Editing a minibinder against a CheW-like protein

The target is a CheW-like domain-containing protein from Vitreoscilla filiformis.

Target sequence: MPRILSLPCGPWRLGVAYAWACTVVKASALAKVPCAPPWVLGMANWEGEIVPVVDVACWLGLPSEGAVHRHWLVGGDEGARLALSWAGRPASWVWAATSRDPGLLSALPAALQPLVQAAWRDEAGQGWAVLDGARLFEVLHTELTLFCALPGTVLRS

Starting binder: MKIKILKRFIKEGLISKSSLFFIKFYDKYKNDEEFKKENKDEYKEMSKFIDEIIEEAEKKKKK

Structure prediction before any mutation:
């Protein structure tokens, strides 16, 4: 069973593989990106790399457990890193199931469905999904790149 | 000026290639006075952030 780092996200616990996760760090100052999507909180300097900080629940249009984002989960390899931000309970590691429950998969936000490596419901009824961190980066990076390509006048209107 | 330095440092391995998105965004709008006026605080923070990254990379190069 793979070991994952998990965080709250709406009615789900979302996880990424331990091997993809580099560290969990305390949230710090951000450089805001003008006219970026609201789920981009900003850019951070993480050990000499400029890394986007993404509000996962906001990206998915899901409720948050609280207002305060205290930590970031930094993941990925050099050249493909991102930071996941959330509000509420701390991130924690767990052992993931390997099953992909079809009913739960169809209930996940459409944006997540192609990223899911495993999905299950625990004994308490809590839904879990493990995401492919590399694909998550590619999706988010593509969305940011397309957003950056827009003309400046369109962004102002 | 800043953007050329950043791109050179990326080629030299002093700054990660993952920074290219941020650099492209800054470079796209650095000469758009209406955009900068509307986003003045953000652009000021971006400029300071870029200065910090250049400074860090220059320290690595001296070694």
């Amino acid at each position: 069973m793979p070991r994952i780092l998990s965080l709250p996200c709406g009615p789900w616990r979302l996880g990424v593989a331990y091997a993809w996760a580099c560290t969990v760090v305390k949230a710090s100052a951000l450089a805001k990106v003008p006219c970026a999507p609201p789920w981009v909180l900003g850019m951070a300097n993480w050990e000499g790399e400029i890394v986007p900080v993404v509000d996962v629940a906001c990206w998915l249009g899901l409720p948050s457990e609280g207002a305060v984002h205290r930590h970031w989960l930094v993941g990925g390899d050099e050249g493909a890193r991102l930071a996941l931000s959330w509000a509420g309970r701390p991130a924690s590691w767990v052992w993931a199931a390997t099953s992909r429950d079809p009913g739960l998969l169809s209930a996940l936000p459409a944006a997540l469905q192609p990223l899911v490596q495993a999905a299950w419901r625990d004994e308490a009824g809590q839904g879990w999904a493990v995401l492919d961190g590399a694909r998550l980066f590619e999706v988010l990076h593509t969305e940011l790149t397309l957003f950056c390509a827009l003309p400046g006048t369109v962004l102002r209107s | 000026m800043k953007i050329k330095i950043l791109k050179r440092f990326i080629k030299e391995g002093l700054i990660s290639k993952s920074s290219l998105f941020f650099i492209k965004f800054y470079d796209k709008y650095k000469n758009d006075e209406e955009f900068k006026k509307e986003n003045k605080d953000e652009y000021k923070e971006m400029s300071k952030f870029i200065d910090e990254i250049i400074e860090e990379a220059e320290k690595k190069k001296k070694k």

All structures and binding effects here are computed predictions, not measurements.

Problem: Ile53, in the binder's fourth helix, rests on the target's Asn45 and Ile50. Does I53A leave predicted affinity intact?

Solution: Yes, essentially intact. Alanine still reaches Ile50, suggesting that extra bulk adds little here. The starting binder remains the running best.

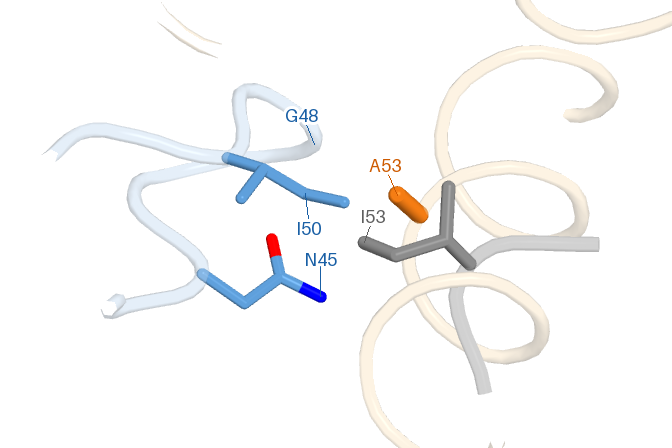
I53A beside the target's Asn45 and Ile50, with the old side chain gray, the new one orange and target residues blue. These views use one predicted model apiece and draw its polar contacts as dashes; the discussion ignores those that don't recur across predictions.

Problem: Phe21, in the second helix, touches the target's Met43, Leu144 and Cys148; Glu42, in the fourth, touches Lys32 and Pro34. Is F21Y + E42D neutral for binding?

Solution: Yes, it is predicted to be neutral and is not adopted. Tyr21 keeps the ring's contacts and adds Val33, while the shorter Asp42 retains only Pro34.

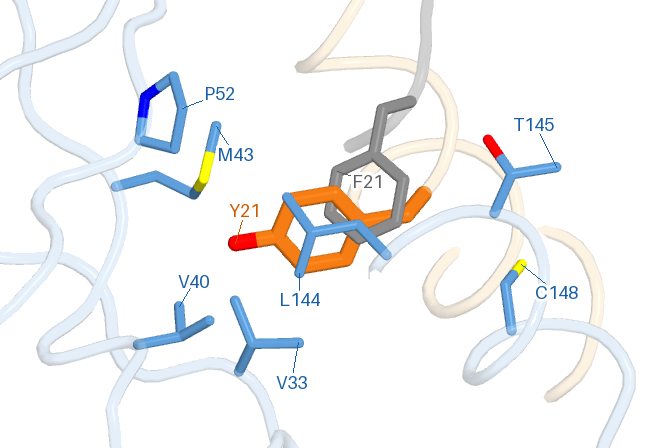
F21Y with the target's Val33, Met43, Leu144 and Cys148.

Problem: Besides Phe21, binder Glu38 (third helix) touches the target's Arg156, loop residue Asn39 touches Pro34, and Tyr43 (fourth helix) grazes Pro34. Tighter or looser binding after F21L + E38A + N39Q + Y43D?

Solution: Neither, by prediction, so the running best stands. Leu21 meets the target's Pro52 and Leu144, perhaps supplying enough hydrophobic contact. Gln39 only brushes Pro34, and Ala38 and Asp43 have no steady partners.

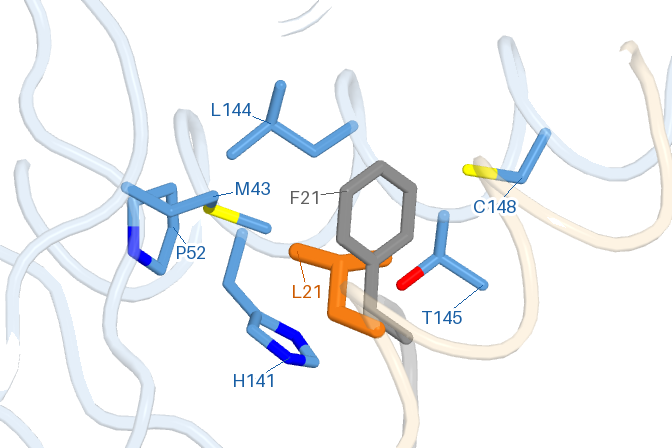
F21L with the target's Met43, Pro52, Leu144 and Cys148.

Problem: Ser19, in the second helix, lies against the target's Ile50 and hydrogen-bonds to its backbone. In short, what effect is expected from S19E?

Solution: Little or none, and it is dropped. Glu19 keeps the packing without the hydrogen bond. A new salt bridge from binder Lys17 to target Glu138 may compensate.

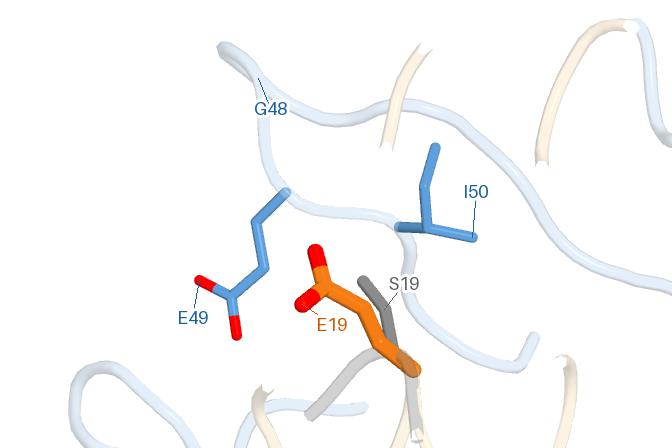
S19E beside the target's Gly48, Glu49 and Ile50.

Problem: In the second helix, Phe22 touches the target's Ala31, Val33, Met43 and Ile50, and Phe25 touches Val33, Pro34 and Cys148. Phe35 (third helix) meets Pro34, Cys35, Leu155 and Arg156; Phe49 (fourth) spans Ala31, Met43 to Asn45, and Ile50. Would you estimate that F22L + F25Q + F35Y + F49L strengthens, weakens or preserves binding?

Solution: Strengthens, by this estimate, making this the running best. The binder shifts, with Leu22 settling among the target's Val33, Val40, Met43, Pro52 and Leu144, and Leu49 keeping Ala31 and Met43. Gln25 and Tyr35 hydrogen-bond to the backbone of Cys35, which phenylalanine side chains cannot do. Smaller hydrophobes and added polar groups may both help, but no edit can be singled out.

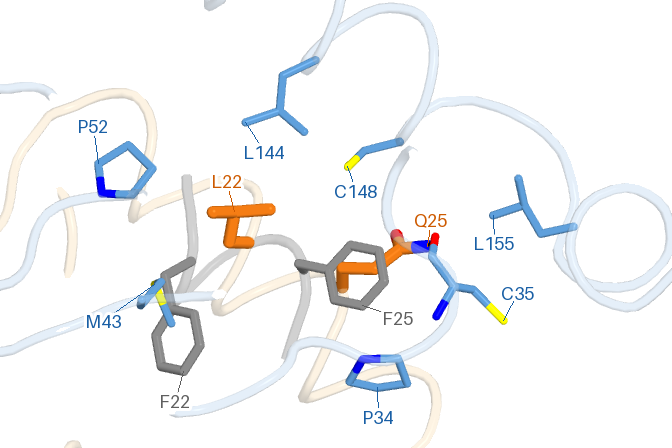
F22L + F25Q with the target's Pro34, Cys35, Met43, Leu144 and Cys148.

Problem: The binder's loop residue Asp32 forms a salt bridge with the target's Arg156. Would D32N be a step backward?

Solution: No, the prediction is more like standing still, as does the running best. Uncharged Asn32 has no steady target contact, so the bridge seems dispensable.

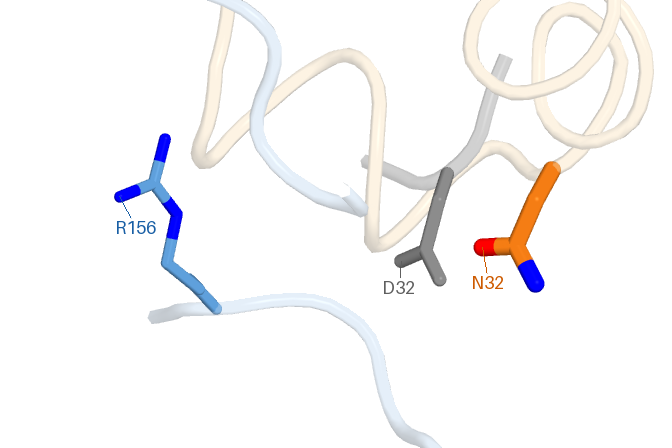
D32N near the target's Arg156.

Problem: In a binder loop, Gly13 grazes the target's Glu49 and Glu78, and Ile15 touches Ile50, as does Ile53. Ser18, in the second helix, touches Phe137 and hydrogen-bonds to His141. Does G13A + I15Y + S18P + I53Y leave affinity intact?

Solution: No, predicted affinity drops sharply, and the edits are discarded. No reliable binding arrangement emerges, so contacts cannot explain the loss. Proline lacks serine's hydroxyl and the tyrosines could crowd Ile50, but these are guesses.

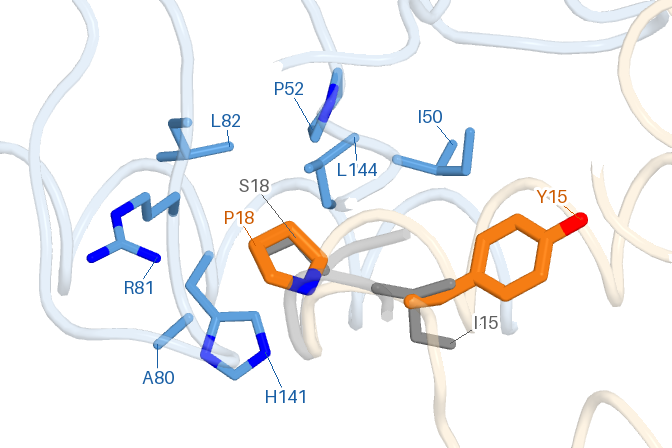
S18P + I15Y with the target's Ile50, Pro52, Arg81 and His141.

Problem: Lys17, in the second helix, touches the target's Phe137 and His141, forms a salt bridge with Glu138 and bonds backbone to backbone with Gly79. Glu52, in the fourth, has no steady partner. Is K17D + E52W a neutral change?

Solution: Yes, neutral in the model, and not retained. The binder shifts. Asp17 loses the bridge but hydrogen-bonds to His141, while Trp52 covers the target's Ala31, Met43 and Ala44. Gains may offset losses.

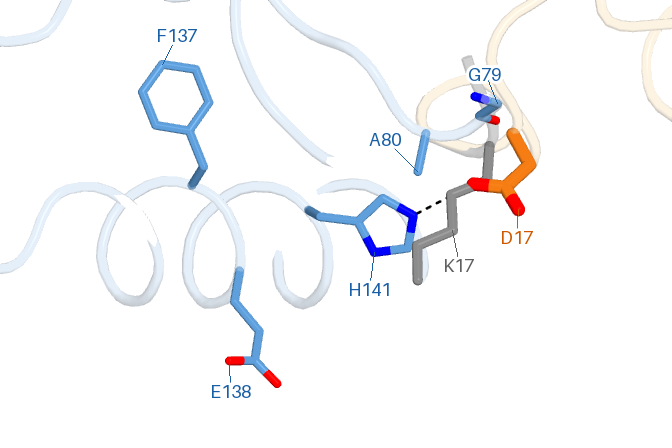
K17D with the target's Gly79, Ala80, Phe137, Glu138 and His141.

Problem: Binder Lys17 still pairs with the target's Glu138, while Asn39 now lacks a steady contact. Tighter or looser after K17R + N39Y?

Solution: Tighter, by prediction, and this becomes the running best. Arg17 preserves the salt bridge and the Phe137 and Gly79 contacts. Tyr39 lies against the target's Pro34 and Cys35. Aromatic rings stack well on proline, a plausible source of gain, though the edits arrive together.

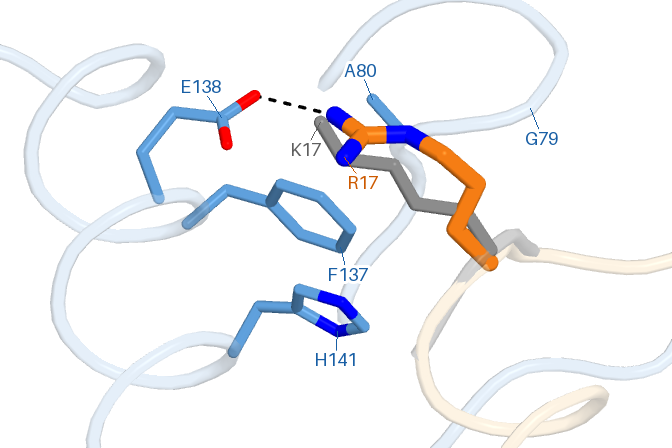
K17R with the target's Gly79, Phe137, Glu138 and His141.

Problem: The binder's Tyr39 now covers the target's Pro34 and Cys35. Briefly, what is the expected effect of Y39Q?

Solution: It is expected to diminish binding greatly, so tyrosine stays. Gln39 touches Pro34 and Leu155 but not Cys35. A flexible amide is probably a poor substitute for a broad ring here.

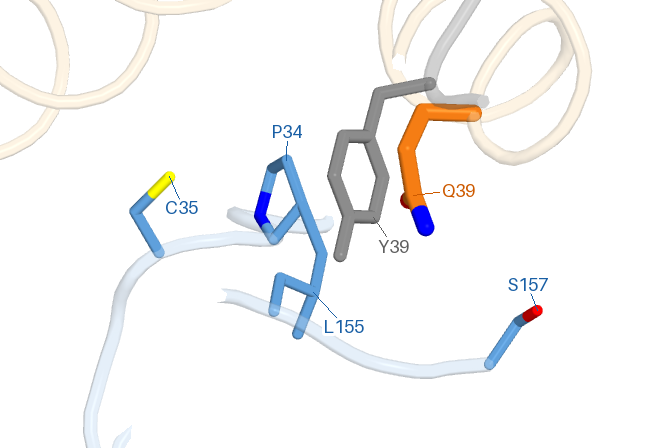
Y39Q with the target's Pro34, Cys35 and Leu155.

Problem: Phe9, in the binder's first helix, leans on the target's Ile50. What is your best estimate for F9V: stronger, weaker or preserved binding?

Solution: Weaker, by this estimate, so phenylalanine stays. Val9 hardly reaches Ile50 and is probably too short to cover it.

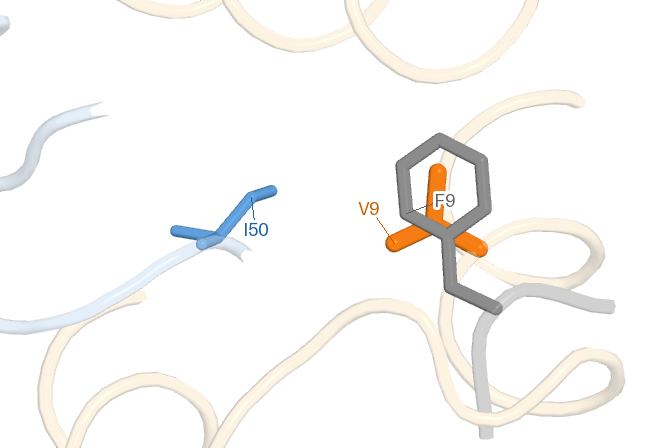
F9V near the target's Ile50, with the old binder superimposed on the new pose.

Problem: Binder loop residue Leu14 shares a backbone hydrogen bond with the target's Ile50. Glu45, in the fourth helix, touches Ala31 and hydrogen-bonds to the backbone of Lys32. Would L14M + E45L be a step backward?

Solution: Yes, predicted binding worsens, and the pair is set aside. Met14 has no steady contact, and Leu45 keeps only Ala31. Either lost hydrogen bond could matter, as could binder Tyr39 slipping off Cys35.

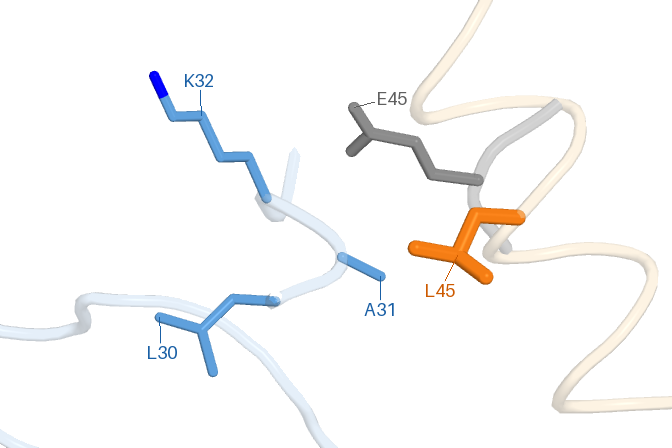
E45L beside the target's Leu30, Ala31 and Lys32.

Problem: Tyr29, in the second helix, touches the target's Val154; Lys60, in the fourth, grazes Glu47. Does affinity survive Y29L + K60R intact?

Solution: Yes, computed affinity is about the same, leaving the running best unchanged. Leu29 finds Pro34, perhaps trading one hydrophobic contact for another, while Arg60 merely skims Glu47 and Gly48.

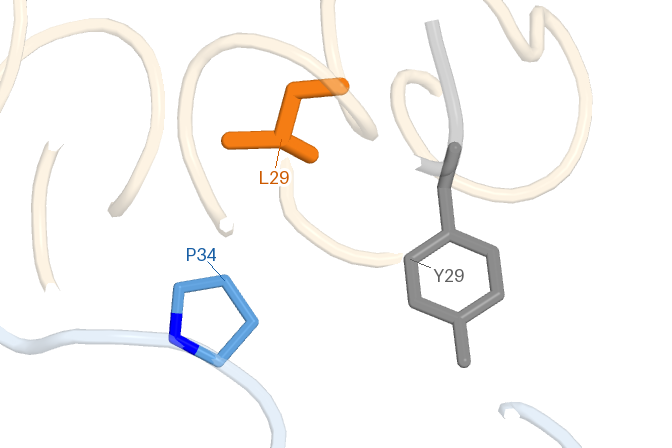
Y29L near the target's Pro34, with the old binder superimposed on the new pose.

Problem: Binder Phe21 now touches the target's His141, Leu144, Thr145 and Cys148, and Gln25 touches Cys148. Is F21Y + Q25W neutral?

Solution: No, it is predicted to be detrimental and is dropped. Tyr21 hydrogen-bonds to His141 but leaves Thr145 and Cys148. Trp25 spreads over Val33, Pro34, Cys35, Phe147 and Cys148. Binder Ser19 and Ile23 lose the target's Met43, so the bulky indole may disturb the fit. Tyr21 was tolerated earlier, though in a different setting.

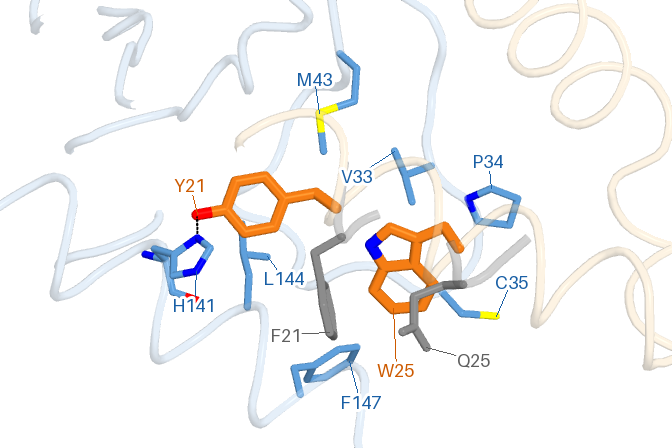
F21Y + Q25W with the target's Val33, Pro34, Cys35, His141, Leu144 and Phe147.

Problem: Binder Tyr35 now only brushes the target's Pro34, Cys35 and Val154. Tighter or looser after Y35F?

Solution: Neither, really, in the model, and tyrosine is kept. Phe35 rests on Val154, and the hydroxyl appears to contribute little in this design.

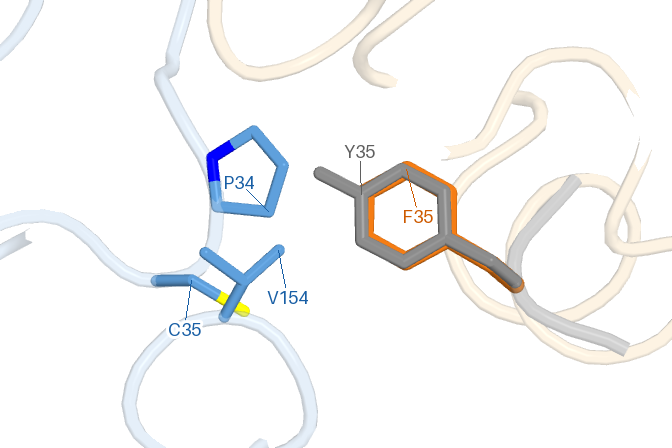
Y35F with the target's Pro34, Cys35 and Val154.

Problem: Binder Tyr39 still sits on the target's Pro34 and Cys35. What should we expect from Y39I?

Solution: Binding is expected to diminish greatly, so the running best holds. Like glutamine, Ile39 touches Pro34 and Leu155 but misses Cys35. Hydrophobicity alone seems insufficient, which points to the ring's shape or reach.

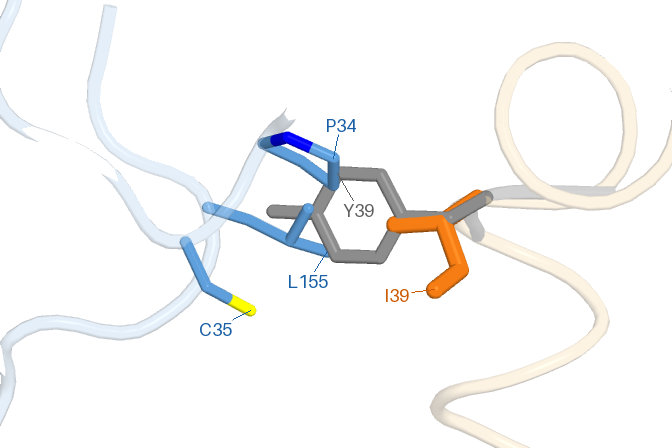
Y39I with the target's Pro34, Cys35 and Leu155.

Problem: Binder Glu52 just grazes the target's Asn45. By your best estimate, does E52I strengthen, weaken or preserve binding?

Solution: It strengthens binding greatly, by this estimate, and becomes the running best. Ile52 packs against the target's Ile50, plausibly a better neighbor for a hydrophobe than for a carboxylate. The binder also shifts: Ser16 and Ser18 gain hydrogen bonds to the target's Glu49, while Leu14 and Ser16 lose backbone bonds to Ile50. Some benefit may come from this repositioning.

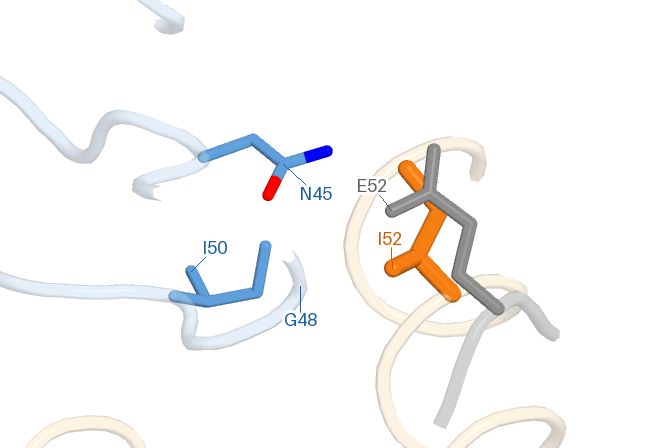
E52I with the target's Asn45, Gly48 and Ile50, the old binder superimposed on the new pose.

The best design overall carries K17R + F22L + F25Q + F35Y + N39Y + F49L + E52I. It is predicted to bind far better than the starting binder, with a confidently modelled interface.

Final binder: MKIKILKRFIKEGLISRSSLFLIKQYDKYKNDEEYKKEYKDEYKEMSKLIDIIIEEAEKKKKK

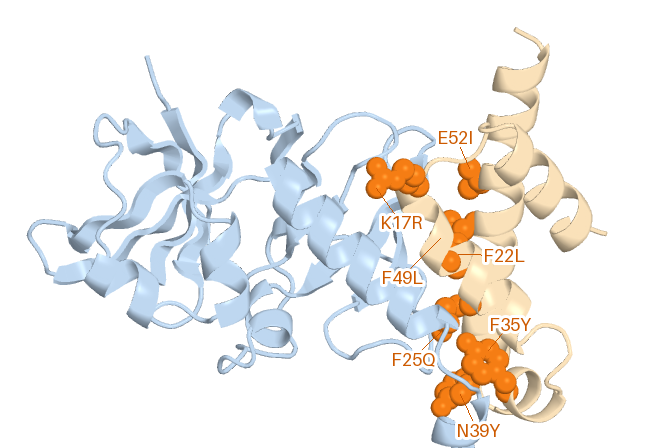
The final complex, with the target pale blue, the binder pale orange and side chains that differ from the start as orange spheres.

The predictions favor hydrophobic cover for the target's Ala31, Met43 and Ile50, supplied by binder Leu22, Leu49, Ile52 and Ile53. Of these, only Ile52 shows a gain in isolation, and position 53 tolerated alanine early on. Binder Phe21 fills the nonpolar patch around the target's Val33, Leu144 and Cys148, while Tyr39 puts a ring against Pro34.

Polar contacts border this surface: binder Arg17 with target Glu138, Ser16 and Ser18 with Glu49, Ser19 with the Ile50 backbone, and Gln25 with the Cys35 backbone. The salt bridge from binder Asp32 and the hydroxyl of Tyr35 look optional.

The predictions argue against replacing the binder's Tyr39 with glutamine or isoleucine, or shrinking Phe9 to valine. They also disfavor L14M + E45L, F21Y + Q25W and especially G13A + I15Y + S18P + I53Y, though the blame within each group remains unresolved.